User: The target is a DUF4367 domain-containing protein from Bacillota, possibly just one domain of it: MRKIIMNKKFLVAVGVCLSVAGGMALKNHISTKASDSSFEINGMNVSIQKCEGKSQEIMEEDIDETISNEVITLEEQGHDYEIGDVIETEHGDFVPMVKEIDNETAYNAFGGITSKSGKNYVIVVKSEKELTQDDLETVAETVKNQVK

The starting design is a 79-residue minibinder: SKRTRRLKFVTITKKSEVAIAKGNKDKIDELIDETIELKEEIENDDDDDEENIFYLFMLPFILFILIIYYIILEIKENQ

Structure prediction before any mutation:
């Protein structure tokens, strides 16, 4: 039966085609950093990860990849989620997400910030309470003052 | 918005790669619907910017791949 041969070669070809389609919207990017930091402020857990890219476009691609990976994880676990409208702050924009895990609601926000030295960082905010613009402004200011 | 549209496109691409790799027919069927929905959203946008032109080229391509793999998995299950 010929379907086994088709599936294997076809899967490889499809993987290449999907990678090309995704690559036009995203740049390939290798993250080998070890400089993660996290802290808590006003009941919000804030994680910071240095990006290897130098441009605003590459930072946004890293943020989008971070969000996409979380979505894949939530769907594999069978959890509901919703991505909200962008929340604008003075230091950058955040993409909010509401998650339902075991009948508990969790709130995330994903953003980025460029340090004074021009280095890019992805910011992930986690909270048990809904994140407001004022909350995210506080996070962005705090991170801006901490990163080089 | 343009940022949310880019995120939807990236997410569809990654979910499609995972679903095809795992042979998850039900997820592929769901992604076909998501891909069509995003394509229609962009077609109803009158903005002719470069990103929208790219998405309108790539989304039918992704849709074609998803449909082909769905059919292959259907044939495999009926044998």
């Amino acid at each position: 039966m010929r379907k086994i041969i088709m599936n294997k070669k076809f899967l490889v070809a499809v993987g290449v085609c999907l990678s090309v389609a995704g690559g036009m919207a995203l740049k390939n990017h290798i993250s080998t950093k070890a400089s993660d930091s996290s802290f808590e402020i006003n009941g919000m857990n804030v994680s910071i990860q240095k990006c290897e890219g130098k441009s605003q476009e590459i930072m946004e691609e890293d943020i989008d990849e971070t969000i996409s990976n979380e979505v894949i994880t939530l769907e594999e676990q069978g959890h509901d989620y919703e991505i909200g409208d962008v929340i604008e702050t003075e230091h950058g924009d955040f993409v909010p997400m509401v998650k339902e895990i075991d009948n508990e609601t969790a709130y995330n926000a994903f953003g980025g910030i460029t340090s004074k030295s021009g280095k890019n960082y992805v910011i992930v905010v986690k909270s048990e309470k809904e994140l407001t613009q004022d909350d995210l402004e506080t996070v962005a200011e705090t991170v801006k003052n901490q990163v080089k | 918005s343009k940022r949310t549209r880019r995120l939807k496109f990236v997410t569809i691409t990654k979910k499609s790669e995972v679903a095809i790799a795992k042979g998850n027919k039900d997820k592929i069927d769901e992604l076909i619907d998501e891909t069509i929905e995003l394509k229609e959203e962009i077609e109803n946008d009158d903005d002719d910017d470069e990103e929208n032109i790219f998405y309108l080229f790539m989304l039918p391509f992704i849709l074609f791949i998803l449909i082909i793999y769905y059919i292959i998995l259907e044939i495999k299950e009926n044998q």

Where does it sit?

Reply: Binder helix 1, helped by helix 2, meets an acidic stretch of the target from Glu60 to Glu76, which also holds the nonpolar Ile67, Val71 and Ile72. Binder helices 1 and 3 meet a largely hydrophobic target segment from Met6 to Leu26. All structures and effects on binding here are a prediction model's presumably reasonable guesses, not measurements.

User: What does the first trial, G23Q, do?

Reply: Binder Gly23 lies in a loop, with no lasting target contact. Computed binding goes down sharply, and the variant cannot be placed reliably. Contacts do not explain this, though the loop may need a backbone shape that glycine adopts easily. The starting design remains the incumbent, the best so far, on which each trial builds.

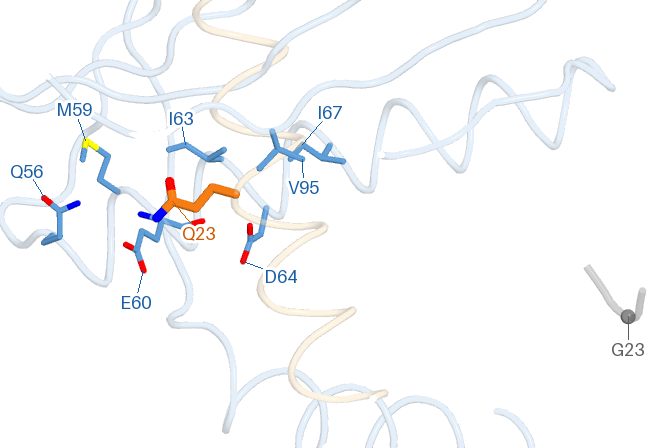
G23Q overlaid on the earlier pose near target Glu60, Ile63 and Asp64, with the old side chain gray, the new orange and target residues blue. Each close-up shows one of several predicted models, with close polar atoms joined by dashes; the text counts only contacts that most of the models share.

User: What about K15Y?

Reply: Binder Lys15, in helix 1, forms a salt bridge with target Glu75. With tyrosine, computed binding goes down and the pose becomes uncertain. A neutral ring probably cannot replace the charge pairing.

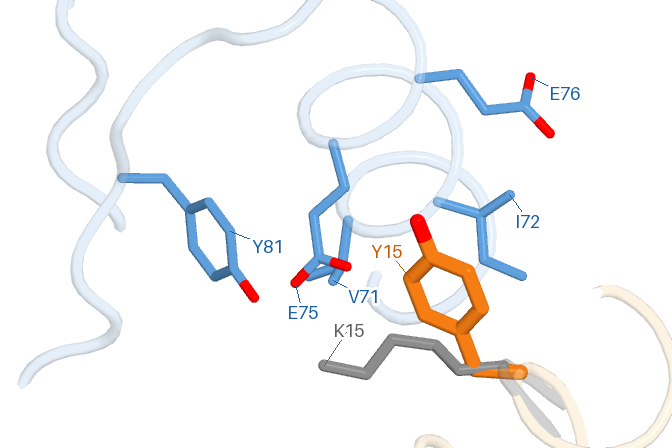
K15Y overlaid on the earlier pose, near target Val71, Glu75 and Tyr81.

User: And L7S?

Reply: Leu7 of binder helix 1 rests against target Asp64, Ile67 and Ile83. Computed binding goes far down, and no dependable pose emerges. Small, polar serine likely leaves the isoleucines poorly covered.

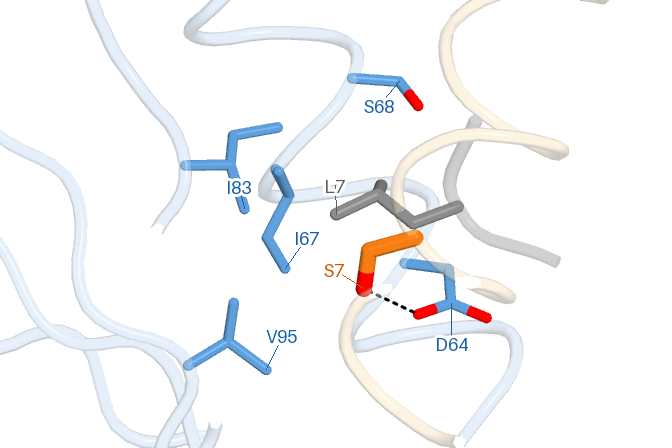
L7S beside target Asp64, Ile67 and Ile83.

User: How do K14P and K76E fare together?

Reply: Binder Lys14, in helix 1, pairs with target Glu65 and touches Ser68 and Ile72, while binder Lys76, in helix 3, has no regular partner. The pair sends computed binding steeply down, leaving the placement unresolved. Proline lacks the backbone hydrogen that a helix uses for bonding, making it the likelier cause, but neither substitution is tested alone.

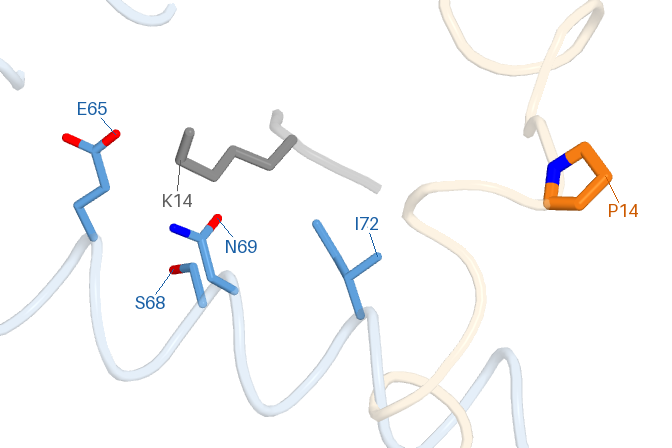
K14P overlaid on the earlier pose, near target Glu65, Ser68 and Ile72.

User: What happens with Q79M?

Reply: Gln79 ends the binder and makes no persistent target contact. Computed binding stays about level. The pose moves, but methionine finds no partner either, which may be why the substitution matters little.

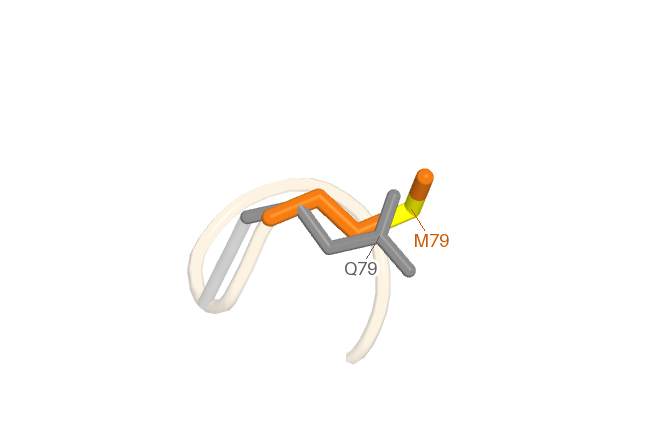
Q79M with the old binder overlaid on the new pose and no target residue near enough to draw.

User: What does K15I do?

Reply: It replaces the binder lysine that pairs with target Glu75. Computed binding goes down, with no trustworthy pose. Both tyrosine and isoleucine fall short here, suggesting that a flexible, positive side chain suits this acidic neighborhood.

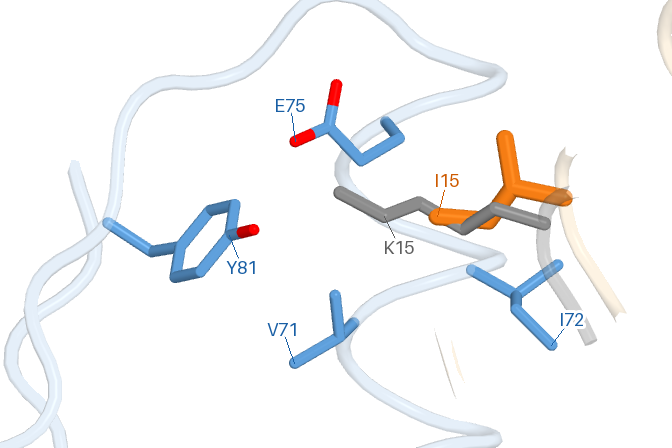
K15I beside target Val71, Ile72 and Glu75.

User: And F54W?

Reply: Phe54, in binder helix 3, leans on target Met24. Computed binding is essentially unchanged. Tryptophan meets target Phe10 in a shifted pose, while binder Thr13 and Met58 lose target Gly22 and Ala21, respectively. The gain and losses may cancel.

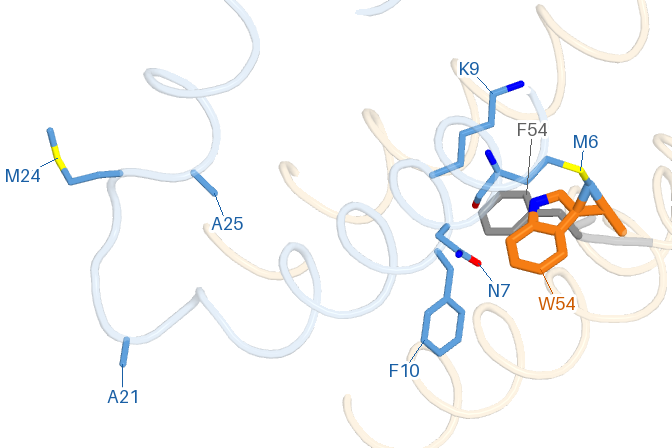
F54W with target Phe10, Ala21 and Met24.

User: What comes of E17Q?

Reply: Binder Glu17, in helix 1, lies against target Leu18. Computed binding holds roughly steady. The pose shifts, glutamine grazes target Ala25, and binder Thr13 and Met58 again lose those partners. The negative charge seems dispensable.

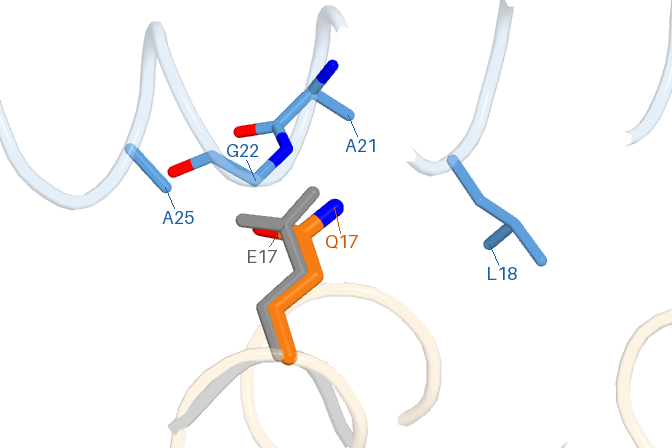
E17Q with the old binder overlaid on the new pose, near target Leu18 and Ala25.

User: How about Y69W?

Reply: Tyr69 of binder helix 3 contacts target Phe10 and Leu11. There is little change in computed binding. Tryptophan only brushes target Val14, so the original ring's contacts probably contribute little. The starting design is still the incumbent.

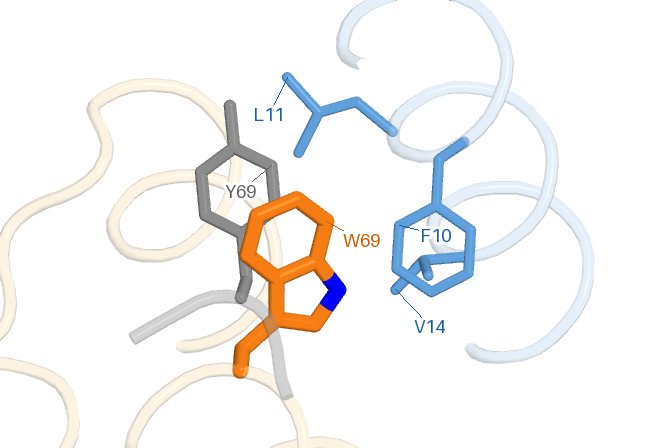
Y69W near target Phe10, Leu11 and Val14.

User: What does T11L do?

Reply: Binder Thr11, in helix 1, hydrogen-bonds to target Ser68 and touches Val71. Computed binding goes up by a large margin, and this variant becomes the incumbent. Leucine gives up the hydrogen bond but nestles against both residues. Burying a larger nonpolar side chain is probably worth more here than a bond that water can also supply, and leucine favors a helix more than threonine does.

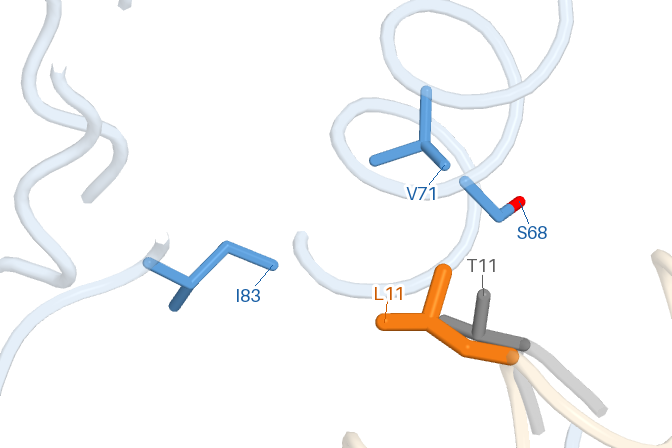
T11L beside target Ser68, Val71 and Ile83.

User: And L7K on that incumbent?

Reply: Binder Leu7 still sits against target Asp64, Ile67 and Ile83. Down goes computed binding, a long way, and no reliable pose remains. Lysine could in principle pair with the aspartate, but this result and the serine one suggest that the position needs hydrophobic bulk.

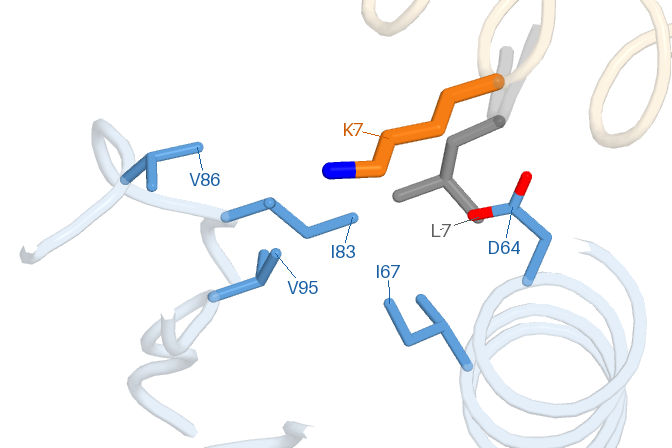
L7K among target Asp64, Ile67, Ile83 and Val95.

User: What about E17I with I65M?

Reply: In the incumbent, binder Glu17 hydrogen-bonds to target Ser19, and binder Ile65, in helix 3, touches target Val14 and Leu18. Computed binding hardly moves, so neither substitution is kept. Methionine retains the same partners, while binder Ile17 and Phe61 now meet target Leu18. Added nonpolar contact may offset the lost hydrogen bond.

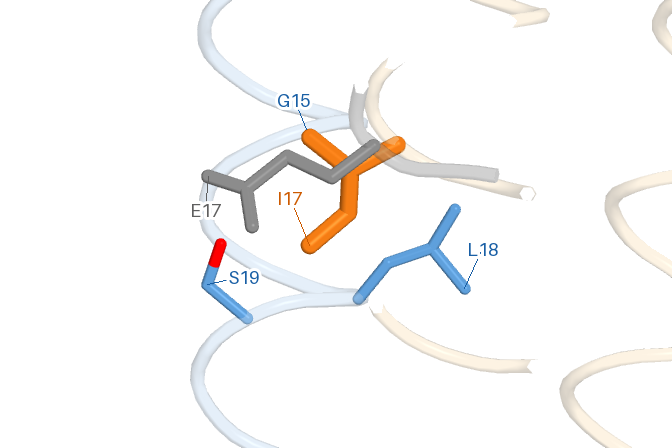
E17I beside target Gly15, Leu18 and Ser19.

User: How does K14A fare?

Reply: Binder Lys14 forms a salt bridge with target Glu65, hydrogen-bonds to Asn69 and lies along Ser68 and Ile72. Computed binding goes up, so K14A joins T11L in the incumbent. Alanine keeps only target Ile72. Binder Val18 gains target Glu75 and Glu76, and binder Lys15 gains target Val71 while losing its polar links to Glu75 and Tyr81. Binder Leu7 also leaves target Ile83. A small, helix-favoring residue may let the helix settle in a way that outweighs those losses.

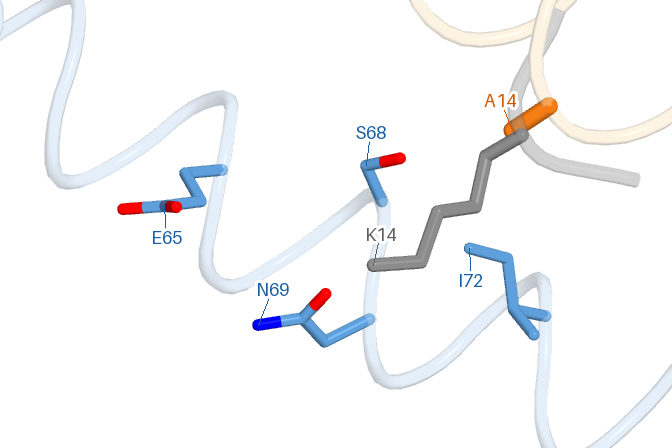
K14A near target Glu65, Ser68, Asn69 and Ile72.

User: What follows from Y69T with Q79D?

Reply: Binder Tyr69 now just skims target Leu11, and binder Gln79 has no stable partner. Computed binding is much the same, and the incumbent stays. Threonine lightly touches target Met6 and Phe10, as aspartate does Lys3. Binder Arg6, Thr13 and Ser16 gain target Leu26, Ala21 and Leu18, respectively, without evident benefit.

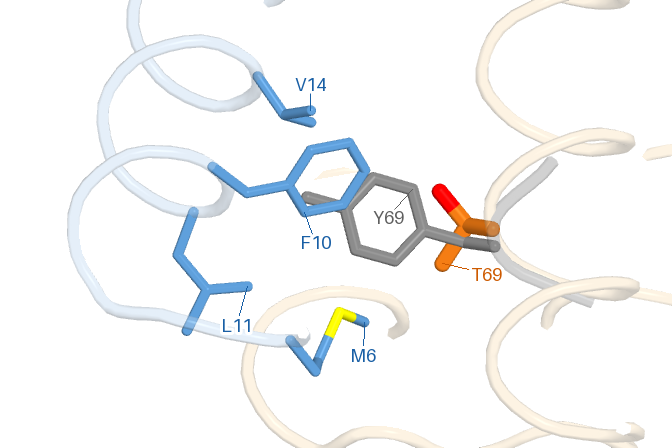
Y69T near target Met6, Phe10 and Leu11.

User: And K27R with F64S?

Reply: Binder Lys27, in helix 2, forms a salt bridge with target Glu75, while Phe64, in binder helix 3, has no consistent target contact. This trial takes computed binding up, and both substitutions enter the incumbent. Arginine keeps the bridge, serine stays unengaged, and binder Arg6 and Ser16 gain target Ala25 and Leu18, respectively. Arginine's broad charged group may hold the glutamate better, or serine may alter how the helices sit; the credit cannot be assigned.

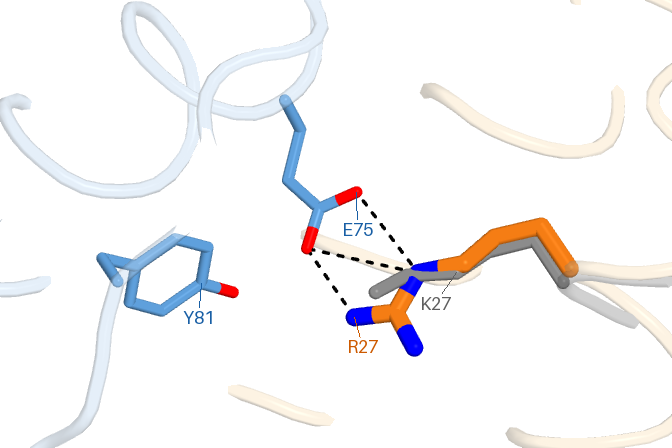
K27R beside target Glu75 and Tyr81.

User: What does R6Y do?

Reply: Binder Arg6, in helix 1, forms salt bridges with target Glu60 and Asp64 and touches Ala25, Leu26 and Glu61. Computed binding goes down heavily. Tyrosine lies against target Glu61 and Asp64 without pairing charges. The pose shifts, and binder Phe9, Val10 and Ser16 lose target Ala25, Leu26 and Leu18, respectively. Arginine's length and charge probably tie the acidic and hydrophobic regions together.

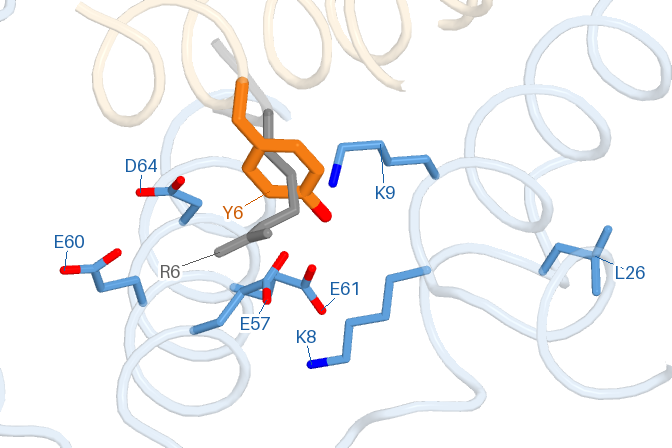
R6Y near target Leu26, Glu60, Glu61 and Asp64.

User: How about R6V with R27K?

Reply: Binder Arg6 has those same partners, including target Glu60 and Asp64, and binder Arg27 pairs with target Glu75. Computed binding goes far down. Lysine preserves its salt bridge, whereas valine scarcely reaches target Ala25, Leu26 and Asp64. Given the tyrosine result, losing binder Arg6 is the likelier main cause, although the reversion may contribute.

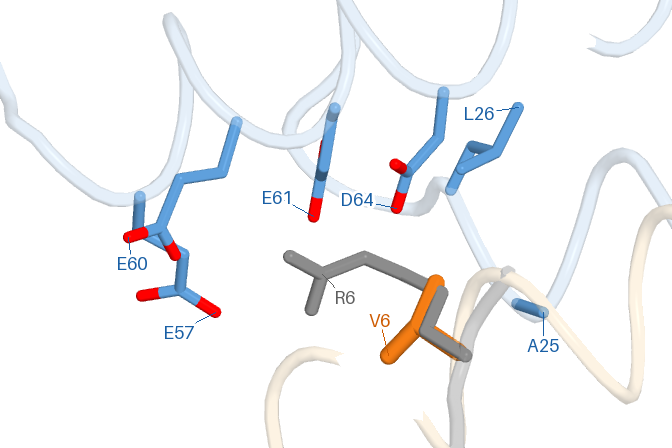
R6V near target Ala25, Leu26, Glu60 and Asp64.

User: What happens with M58V and Y69F?

Reply: In binder helix 3, Met58 touches target Ala21 and Tyr69 touches target Phe10. Computed binding stays about even, leaving the incumbent in place. Valine makes only glancing contact with target Ala21, while phenylalanine spreads across Met6, Phe10, Leu11 and Val14. Binder Arg6 and Ser16 lose target Ala25 and Leu18, respectively, so the wider ring contact may merely balance losses elsewhere.

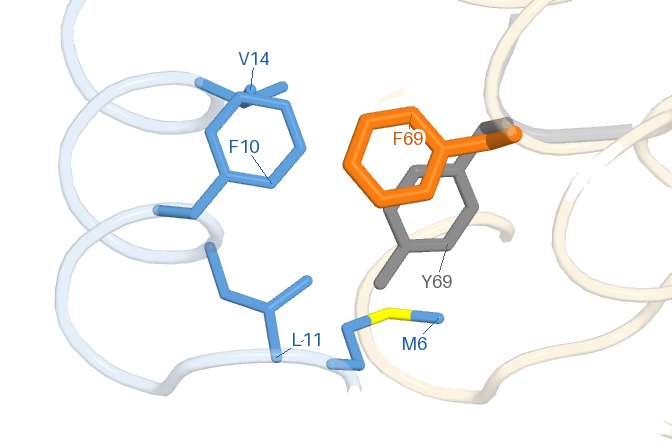
Y69F among target Met6, Phe10, Leu11 and Val14.

User: And F9Y with Q79K?

Reply: Binder Phe9, in helix 1, covers target Ala21 and Ala25, while binder Gln79 remains unengaged. No real change in computed binding follows, and neither substitution is kept. Tyrosine retains both alanines and hydrogen-bonds to the backbone of target Ala21; lysine finds no lasting partner. Binder Phe61 and Ile62 lose target Cys17 and Leu18, respectively, perhaps offsetting the new bond.

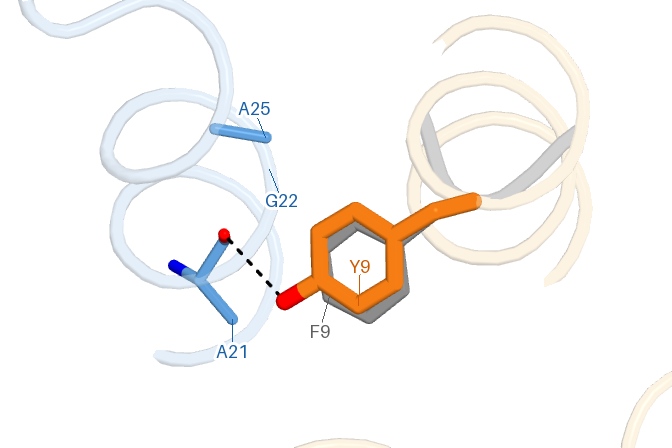
F9Y beside target Ala21, Gly22 and Ala25.

User: Which design is best overall?

Reply: It is the incumbent carrying T11L, K14A, K27R and F64S: SKRTRRLKFVLITAKSEVAIAKGNKDRIDELIDETIELKEEIENDDDDDEENIFYLFMLPFILSILIIYYIILEIKENQ

Its computed binding is far above the starting design's, and its interface is predicted with confidence.

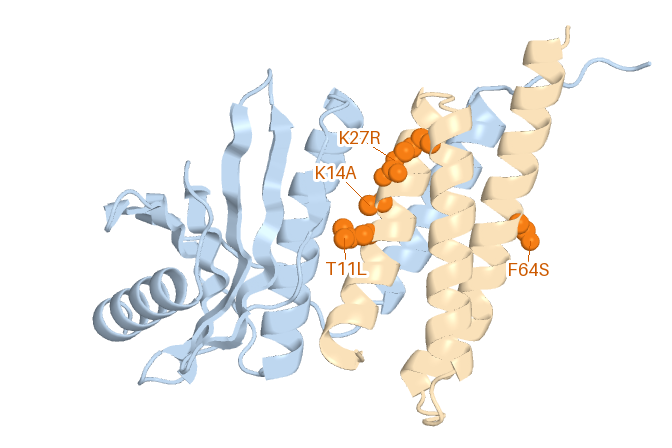
The final complex, with the target pale blue, the binder pale orange and side chains that differ from the start as orange spheres.

User: What does this target want from a binder?

Reply: The predictions favor an interface led by binder helix 1, with hydrophobic side chains at its center: Leu7 against target Ile67 and Val95, and Leu11 against target Ile67, Ser68 and Val71. At binder position 14, facing target Ile72, they prefer small alanine to lysine despite the lost polar bonds.

They also favor long, positive side chains on either side. Binder Arg6 reaches target Glu60 and Asp64, while binder Lys15 and Arg27 lie by target Glu75, though the benefit of Arg27 appears only alongside F64S. Binder Phe9 and nonpolar residues of helix 3 cover the target's hydrophobic segment, where the substitutions tried leave computed binding about level, as do those at the binder's last residue.

The predictions argue against polar or charged residues at binder position 7, uncharged replacements at 6 or 15, glutamine in place of loop Gly23 and, probably, proline within helix 1.